Researcher: The target is bS16, a protein of the bacterial small ribosomal subunit, and the binder is a nanobody, numbered sequentially along its chain.

Target: MVKIRLKRMGAKKRPFYRVVVADSRSPRDGRFIEEIGTYDPLAEPAAIQINTERALHWLETGAQPSDTARSLLRKAGVMREFHERRAGRNSQ

Starting nanobody: QVQLQESGGGLVQPGGSLRLSCAASGDISKIWLLGWYRQSPGKQRELVATIYDDGDTYHVYSVKGRFTISRENAKNAWYLQMNSLKPEDTGVYYCHAVTFDIDESWGQGTQVTVSS

Folding the sequences together gives this model.
Amino acid sequence: MVKIRLKRMGAKKRPFYRVVVADSRSPRDGRFIEEIGTYDPLAEPAAIQINTERALHWLETGAQPSDTARSLLRKAGVMREFHERRAGRNSQ
Amino acid sequence: QVQLQESGGGLVQPGGSLRLSCAASGDISKIWLLGWYRQSPGKQRELVATIYDDGDTYHVYSVKGRFTISRENAKNAWYLQMNSLKPEDTGVYYCHAVTFDIDESWGQGTQVTVSS
């Protein structure tokens, strides 16, 4: 099972996160398949950068975002686009 | 939704200490990150310290060793212990929370003045 989750940059460092695609059996801070974005919660404004096409690809193949990753994808517009694409396909 | 209220600011002499408090209400179980920021007049607000939900902390270099962020779960409160205060620490201090669903909340700020 493939998941979309956040990977924290080292303990004791300024909070900064990578949004990654990983096998569910991989350790949270271990190897991942692809980095699809970043999140800097301490920037003003907070910086959310998502590669939309890569995120959509993984979602369409059944990747499961964690709750926090889903919220980032939603704020970036990815979840809306994903649902619209599924609704369009189902109407064919 | 999280609401934040800062307290504990005031006027102190250089070398003095203050303890700032941030009281949280609302969906406080959702708080993932909590940070203290400060803003001097005419400058951009800057990060001072952050505490993660697992208790790990981060302090910017200019305050490391002098300031300590901490959490008291029983009171739903966070603190910034400020020791060895300097005039350059003067500013409005803000509490900032980020939730697991990526909502942000700011307090209204508390004034800290370090002057002879």
């Amino acid at each position: 099972m493939v998941k979309i989750r956040l990977k924290r940059m080292g303990a004791k460092k300024r909070p900064f996160y990578r949004v990654v695609v990983a096998d569910s059996r991989s350790p949270r801070d271990g190897r991942f398949i692809e980095e699809i974005g970043t999140y800097d919660p301490l920037a003003e404004p907070a910086a959310i950068q998502i590669n939309t096409e890569r995120a959509l690809h993984w979602l369409e193949t059944g990747a499961q975002p964690s709750d926090t990753a889903r919220s980032l994808l939603r704020k970036a517009g990815v979840m809306r686009e994903f649902h619209e694409r599924r609704a369009g396909r189902n109407s064919q | 939704q999280v609401q934040l209220q800062e307290s504990g600011g005031g006027l102190v002499q250089p070398g003095g200490s203050l303890r700032l408090s941030c009281a949280a209400s609302g969906d406080i179980s959702k708080i993932w990150l909590l940070g203290w920021y400060r803003q001097s007049p005419g400058k951009q607000r800057e990060l001072v310290a952050t505490i993660y939900d697992d208790g790990d902390t981060y302090h910017v270099y200019s305050v490391k060793g002098r300031f300590t962020i901490s959490r008291e779960n029983a009171k739903n409160a966070w603190y910034l212990q400020m020791n060895s205060l300097k005039p350059e620490d003067t500013g409005v201090y803000y509490c900032h929370a980020v939730t697991f669903d990526i909502d942000e909340s700011w307090g209204q700020g508390t004034q800290v003045t370090v002057s002879s």

What does the site look like?

Modeller: Every structure and binding effect here is a prediction from modelled interfaces, not a measurement. The target offers a basic stretch (R8, K12, K13, R14) beside P15 and Y17, a loop carrying P41, L42 and E44 just after Y39, and a helix bearing T68, S71, L72 and K75. The starting binder meets the basic stretch with CDR2, the loop with CDR1 and framework residues, and the helix mainly with CDR3.

Researcher: Does H96->D, in the binder's CDR3, damage the interface?

Modeller: Yes, predicted binding suffers badly. H96 only grazes the target's P41, yet with aspartate no reliable pose emerges. So small a contact doesn't explain the loss, and the starting design remains the running best.

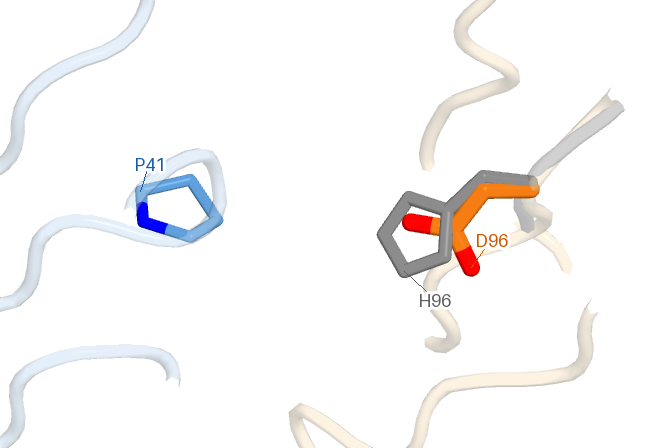
H96->D near target P41, overlaid on the earlier pose, with the old side chain gray, the new one orange and target residues blue. These views use one predicted model apiece and draw its polar contacts as dashes; the text follows the consensus of the predictions, so the two can differ.

Researcher: What is the impact of Y52->E, in CDR2?

Modeller: Predicted binding strength rises sharply. The tyrosine rests against the target's R8, P15 and Y17, whereas glutamate forms a salt bridge with R8 and a hydrogen bond to Y17. A carboxylate probably suits these polar partners better than a ring does. The binder's L33 also gains the target's P15 and L42, while its W32 loses T68. This variant becomes the running best.

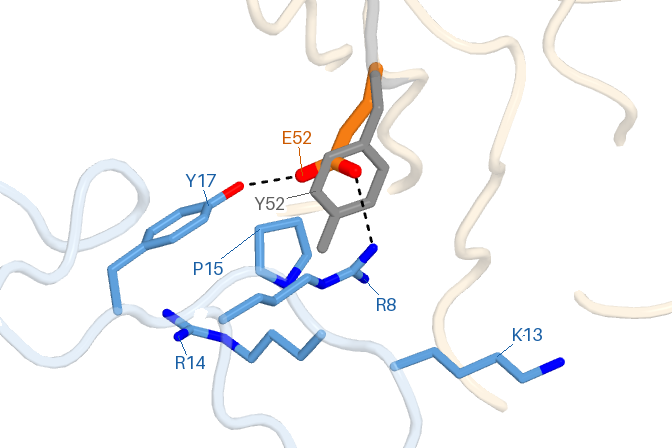
Y52->E with target R8, K13, R14, P15 and Y17.

Researcher: Does D101->G, in CDR3, strengthen binding?

Modeller: No, binding is predicted to weaken, so D101 stays. Both residues merely brush the target's S71 and K75, but the binder's L33 loses contact with target P15. Glycine may make the loop too flexible.

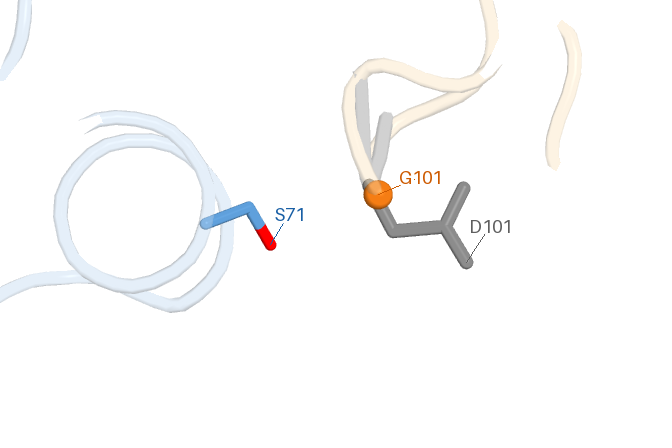
D101->G beside target S71.

Researcher: Can you tell me whether Y58->K, in CDR2, harms the interface?

Modeller: Yes, binding likely suffers heavily. The tyrosine lies along the target's K13, R14 and P15. With lysine the binder takes a different pose, in which K58 pairs with the target's E81 and E84. A positive charge probably fits poorly against the original basic stretch. Y58 is kept.

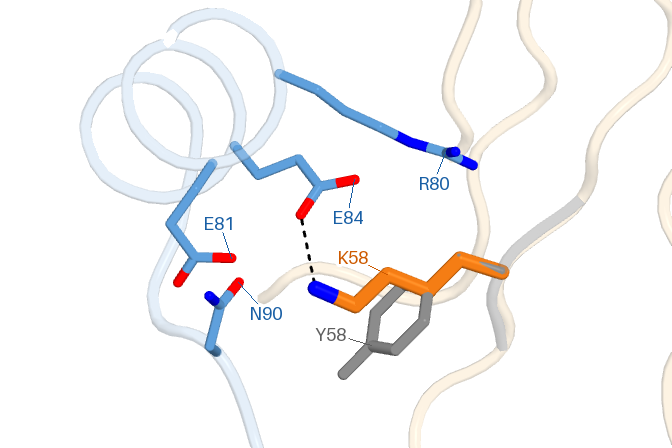
Y58->K with target R80, E81, E84 and N90, the earlier binder overlaid on the variant's pose.

Researcher: How does F100->L, in CDR3, affect binding strength?

Modeller: It is predicted to be about the same. F100 hydrogen-bonds to the target's T68 through the backbone. Leucine sits against T68 and makes a backbone bond to S71 instead, while the binder's L33 loses the target's P15 and L42. The ring seems dispensable, but with no gain the running best is unchanged.

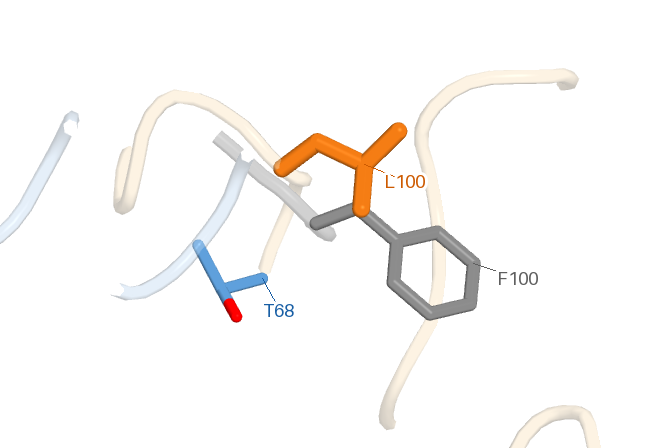
F100->L beside target T68.

Researcher: Does D103->P, also in CDR3, strengthen binding?

Modeller: No, predicted binding gets much weaker. D103 forms a salt bridge with the target's K75, and the proline variant has no dependable pose. Proline both removes the charge and constrains the backbone, and either could be responsible. D103 stays.

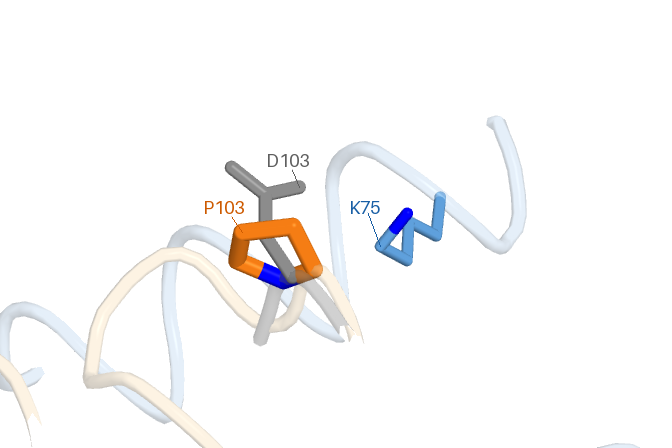
D103->P beside target K75.

Researcher: Is I102->L, in the same loop, damaging?

Modeller: Yes, binding likely suffers. I102 nestles among the target's Y39, T68, S71, L72 and K75, with a backbone hydrogen bond to K75. Leucine loses that bond and the T68 contact, and the binder's F100 loses its bond to T68. Both side chains are hydrophobic and equal in size, so isoleucine's branching probably fits better. It is retained.

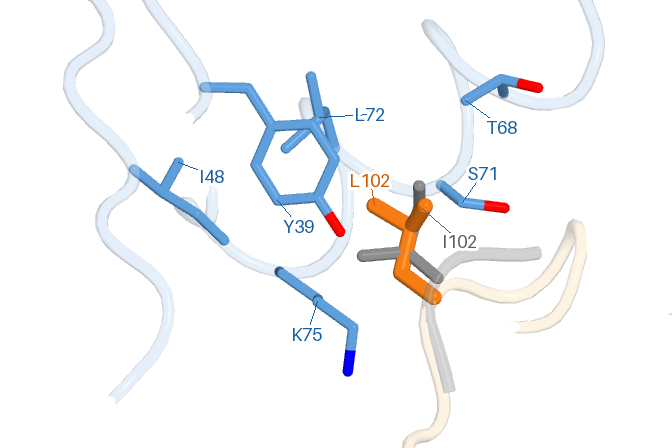
I102->L among target Y39, I48, T68, S71, L72 and K75.

Researcher: Identify the impact of Y58->R.

Modeller: Predicted binding strength falls steeply. The pose shifts, and arginine leaves the target's K13, R14 and P15 for salt bridges with E81 and E84, close to the like-charged R80. The binder's L33 and Y37 both lose target L42. As with lysine, new salt bridges apparently can't repay the disruption, so Y58 remains.

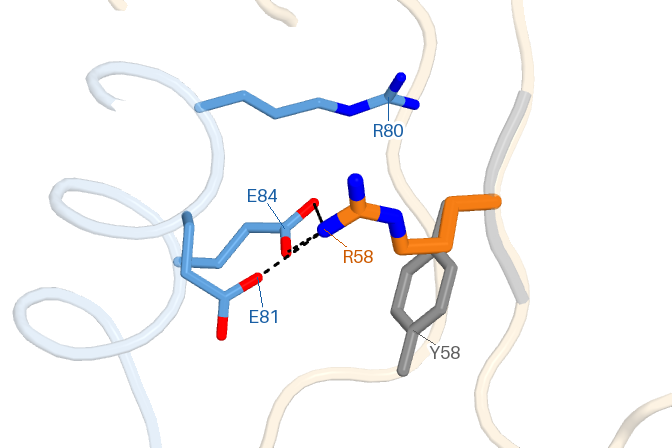
Y58->R with target R80, E81 and E84, the earlier binder overlaid on the variant's pose.

Researcher: Does V98->M, in CDR3, strengthen binding?

Modeller: No, it is expected to be far weaker. Valine lightly touches the target's Y39 and P41. Methionine presses on P41, as the binder's W32 now does too, but the binder's F100 and I102 lose their hold on target T68, with F100 bonding to S71 instead. The longer side chain may nudge CDR3 out of place. V98 stays.

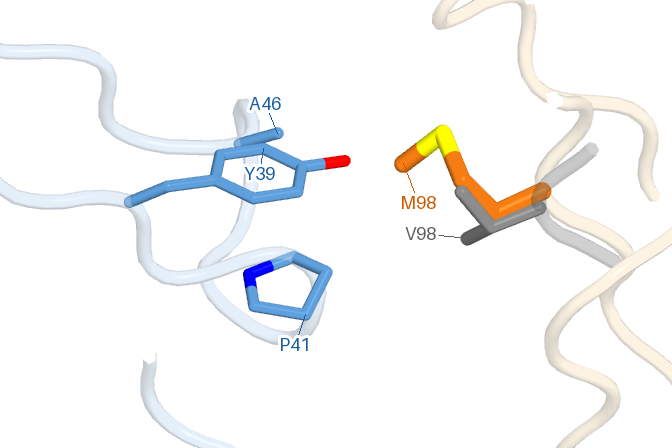
V98->M with target Y39, P41 and A46.

Researcher: Would E52->K damage the interface?

Modeller: Yes, severely, in the prediction. Glutamate bonds to the target's R8 and Y17, while lysine yields no trustworthy pose. Reversing the charge presumably turns attraction to R8 into repulsion. E52 is kept.

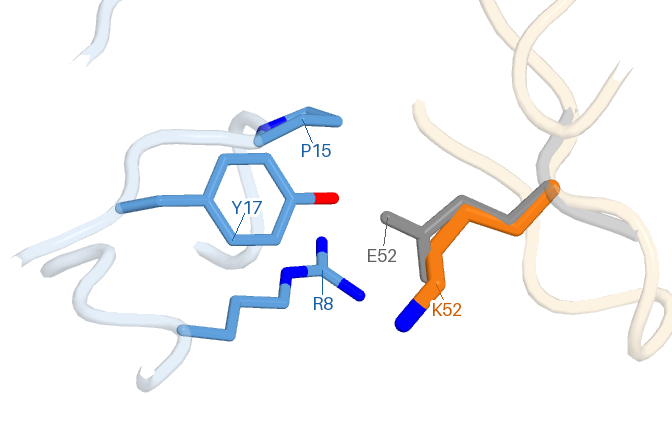
E52->K near target R8, P15 and Y17, overlaid on the earlier pose.

Researcher: What does E104->H, in CDR3, do to binding strength?

Modeller: The model predicts an increase. Glutamate just skims the target's A46, whereas histidine hydrogen-bonds to Y39 and leans on P41. The binder's V98 also settles against that proline. A polar ring seems to serve both a hydroxyl and a nonpolar neighbour. H104 joins E52 in the running best.

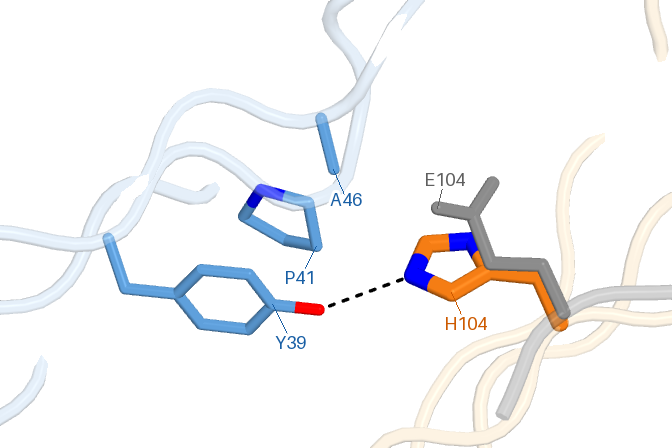
E104->H with target Y39, P41 and A46.

Researcher: Does D54->Y, in CDR2, strengthen binding?

Modeller: No, predicted binding gets weaker. D54 pairs with the target's R8 in the starting design but has no consistent partner in the running best. Tyrosine reaches target R28, and the binder's F100 gains a backbone bond to S71. However, the binder's D56, L33 and V98 lose the target's K12 backbone, P15 and P41, respectively. Those losses may outweigh the gains, and D54 stays.

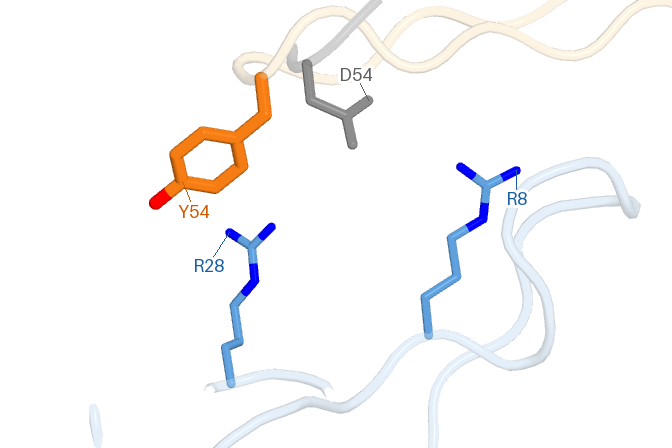
D54->Y with target R8 and R28.

Researcher: Does H104->L hurt the interface?

Modeller: Yes, binding likely suffers greatly. Histidine engages the target's Y39 and P41, while leucine makes no lasting contact, and the binder's F100 loses its bond to target T68. Hydrophobicity alone seems unable to replace the hydrogen-bonding ring, so H104 remains.

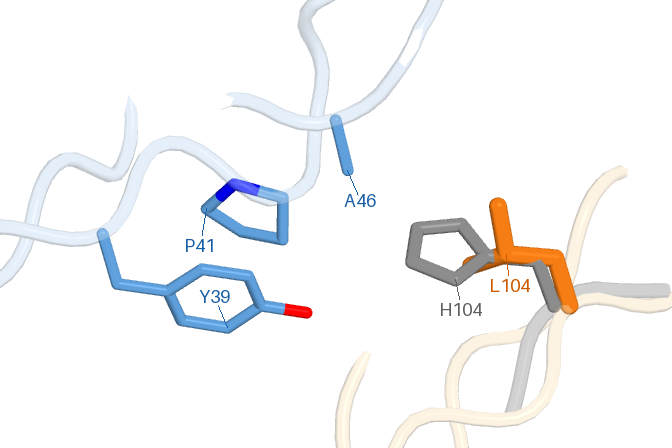
H104->L with target Y39, P41 and A46.

Researcher: What is the effect of E52->H?

Modeller: Computed binding strength decreases. Histidine still touches the target's R8 and hydrogen-bonds to Y17, but the salt bridge is gone, and the binder's V98 slips off target P41. This suggests the negative charge contributes beyond the hydrogen bond. E52 stays.

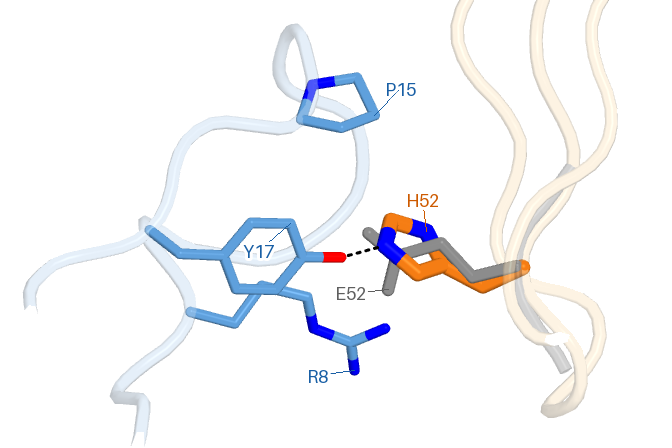
E52->H with target R8, P15 and Y17.

Researcher: Does L33->I, in CDR1, strengthen binding?

Modeller: Yes, it is predicted to. Leucine contacts the target's P15, P41 and L42. Isoleucine keeps P41 and trades the other two for Y17, while the binder's I102 loses target T68. Its shape may fit better between Y17 and P41, though the contacts alone don't explain the gain. I33 enters the running best, alongside E52 and H104.

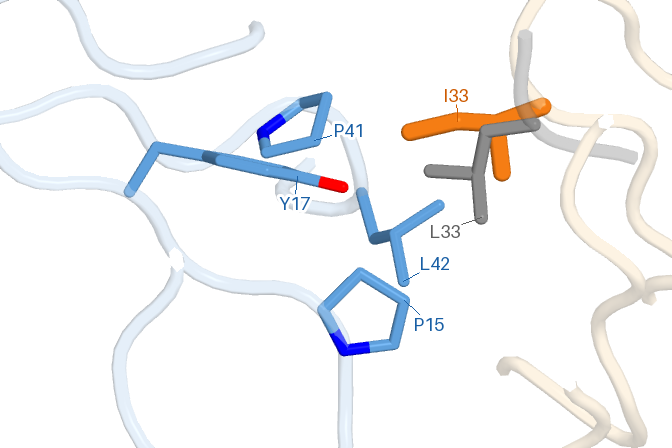
L33->I with target P15, Y17, P41 and L42.

Researcher: Can you tell me whether D101->L damages the interface?

Modeller: No, binding likely holds. Like aspartate, leucine only skirts the target's S71 and K75, and it also brushes D67. The binder's I102 regains target T68. Taken with the glycine variant, this suggests that having a side chain here matters more than its charge. The running best keeps D101.

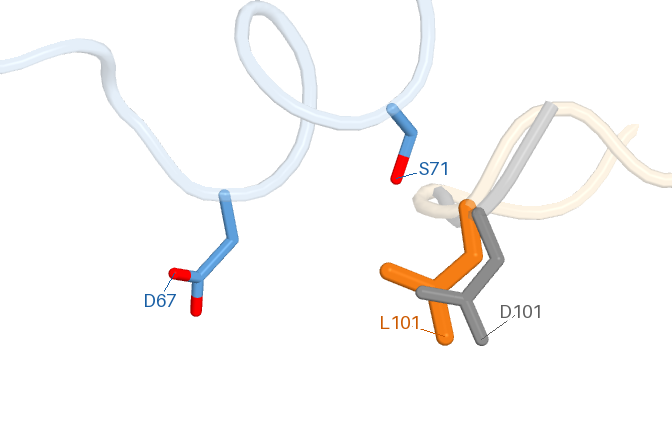
D101->L with target D67 and S71.

Researcher: Identify the impact of restoring the tyrosine, E52->Y.

Modeller: Predicted binding strength drops sharply. Tyrosine lies against the target's R8 and P15, without the salt bridge to R8 or the hydrogen bond to Y17. The binder's F100 loses its bond to target T68, and new contacts from the binder's Y37 and L47 to target L42 evidently don't compensate. E52 is retained.

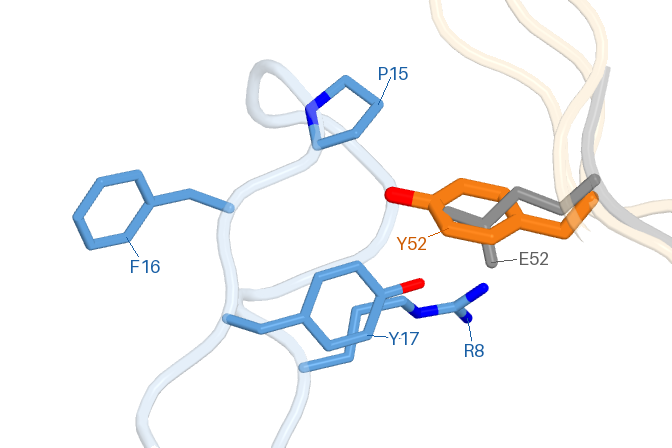
E52->Y with target R8, P15, F16 and Y17.

Researcher: Does Y58->F strengthen binding?

Modeller: No, predicted binding stays about the same. Phenylalanine covers the target's K13, R14 and P15 just as tyrosine does, and the binder's L47 picks up target L42. The ring appears to do the work, with the hydroxyl optional. The running best keeps Y58.

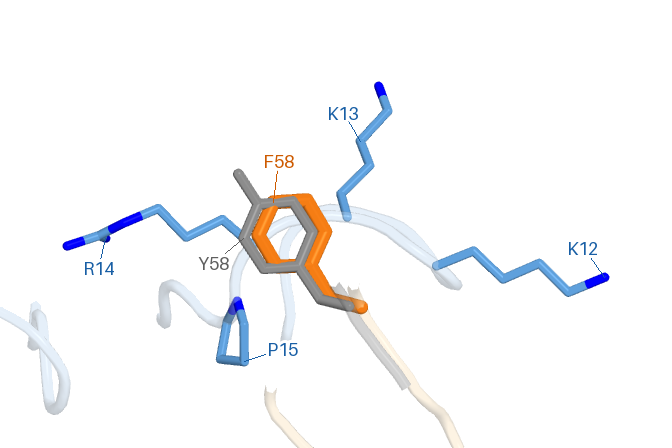
Y58->F with target K12, K13, R14 and P15.

Researcher: Does F100->L damage the interface now that I33 and H104 are present?

Modeller: No, binding likely holds again. Leucine preserves the backbone hydrogen bond to the target's T68, an interaction that needs no aromatic ring. With nothing gained, F100 stays.

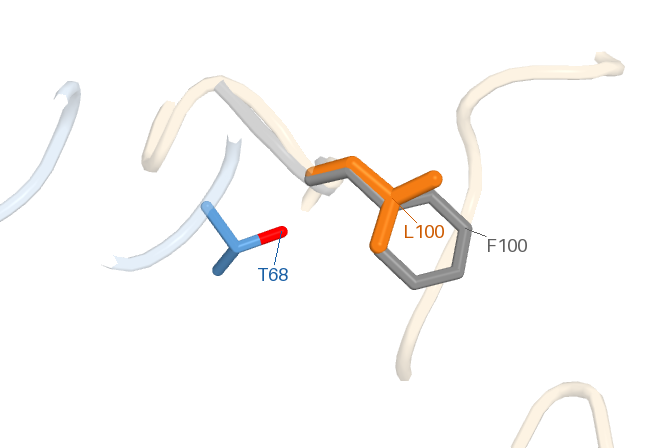
F100->L beside target T68.

Researcher: Which design comes out best overall?

Modeller: The one carrying L33->I, Y52->E and E104->H. It is predicted to bind far better than the starting design, with a confidently modelled interface.

Final nanobody: QVQLQESGGGLVQPGGSLRLSCAASGDISKIWILGWYRQSPGKQRELVATIEDDGDTYHVYSVKGRFTISRENAKNAWYLQMNSLKPEDTGVYYCHAVTFDIDHSWGQGTQVTVSS

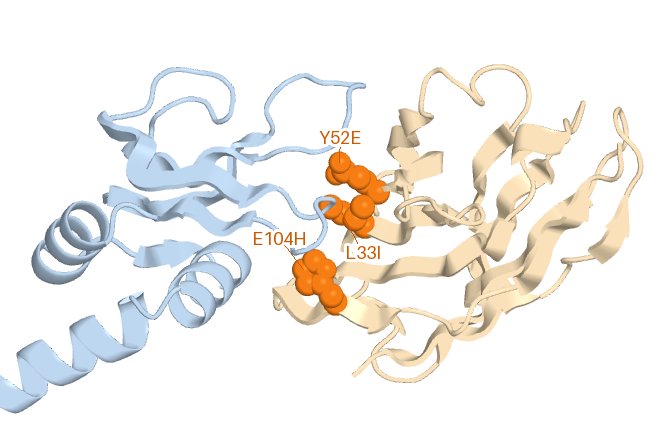
The final complex, with the target pale blue, the binder pale orange and the side chains that differ from the start as orange spheres.

Researcher: So what does this target want from a binder?

Modeller: At the basic stretch, the predictions favor glutamate at binder position 52, pairing with the target's R8 and Y17, and an aromatic ring at 58 lying along the target's K13, R14 and P15. Between the target's Y17 and P41 they favor isoleucine at 33. In CDR3 they favor compact valine at 98, isoleucine at 102 against the helix, aspartate at 103 facing target K75, and histidine at 104 meeting target Y39 and P41.

The binder's W32 on the target's L6, Y17, Y39 and T68, its D56 on R8, and its framework Y37, R45 and W106 around E44 also support the modelled interface, though no variant tests them. Binder positions 100 and 101 tolerate leucine.

The predictions argue against positive charge at 52 or 58, a ring in place of the acid at 52 or 54, aspartate at 96, methionine at 98, glycine at 101, proline at 103, and leucine at 102 or 104.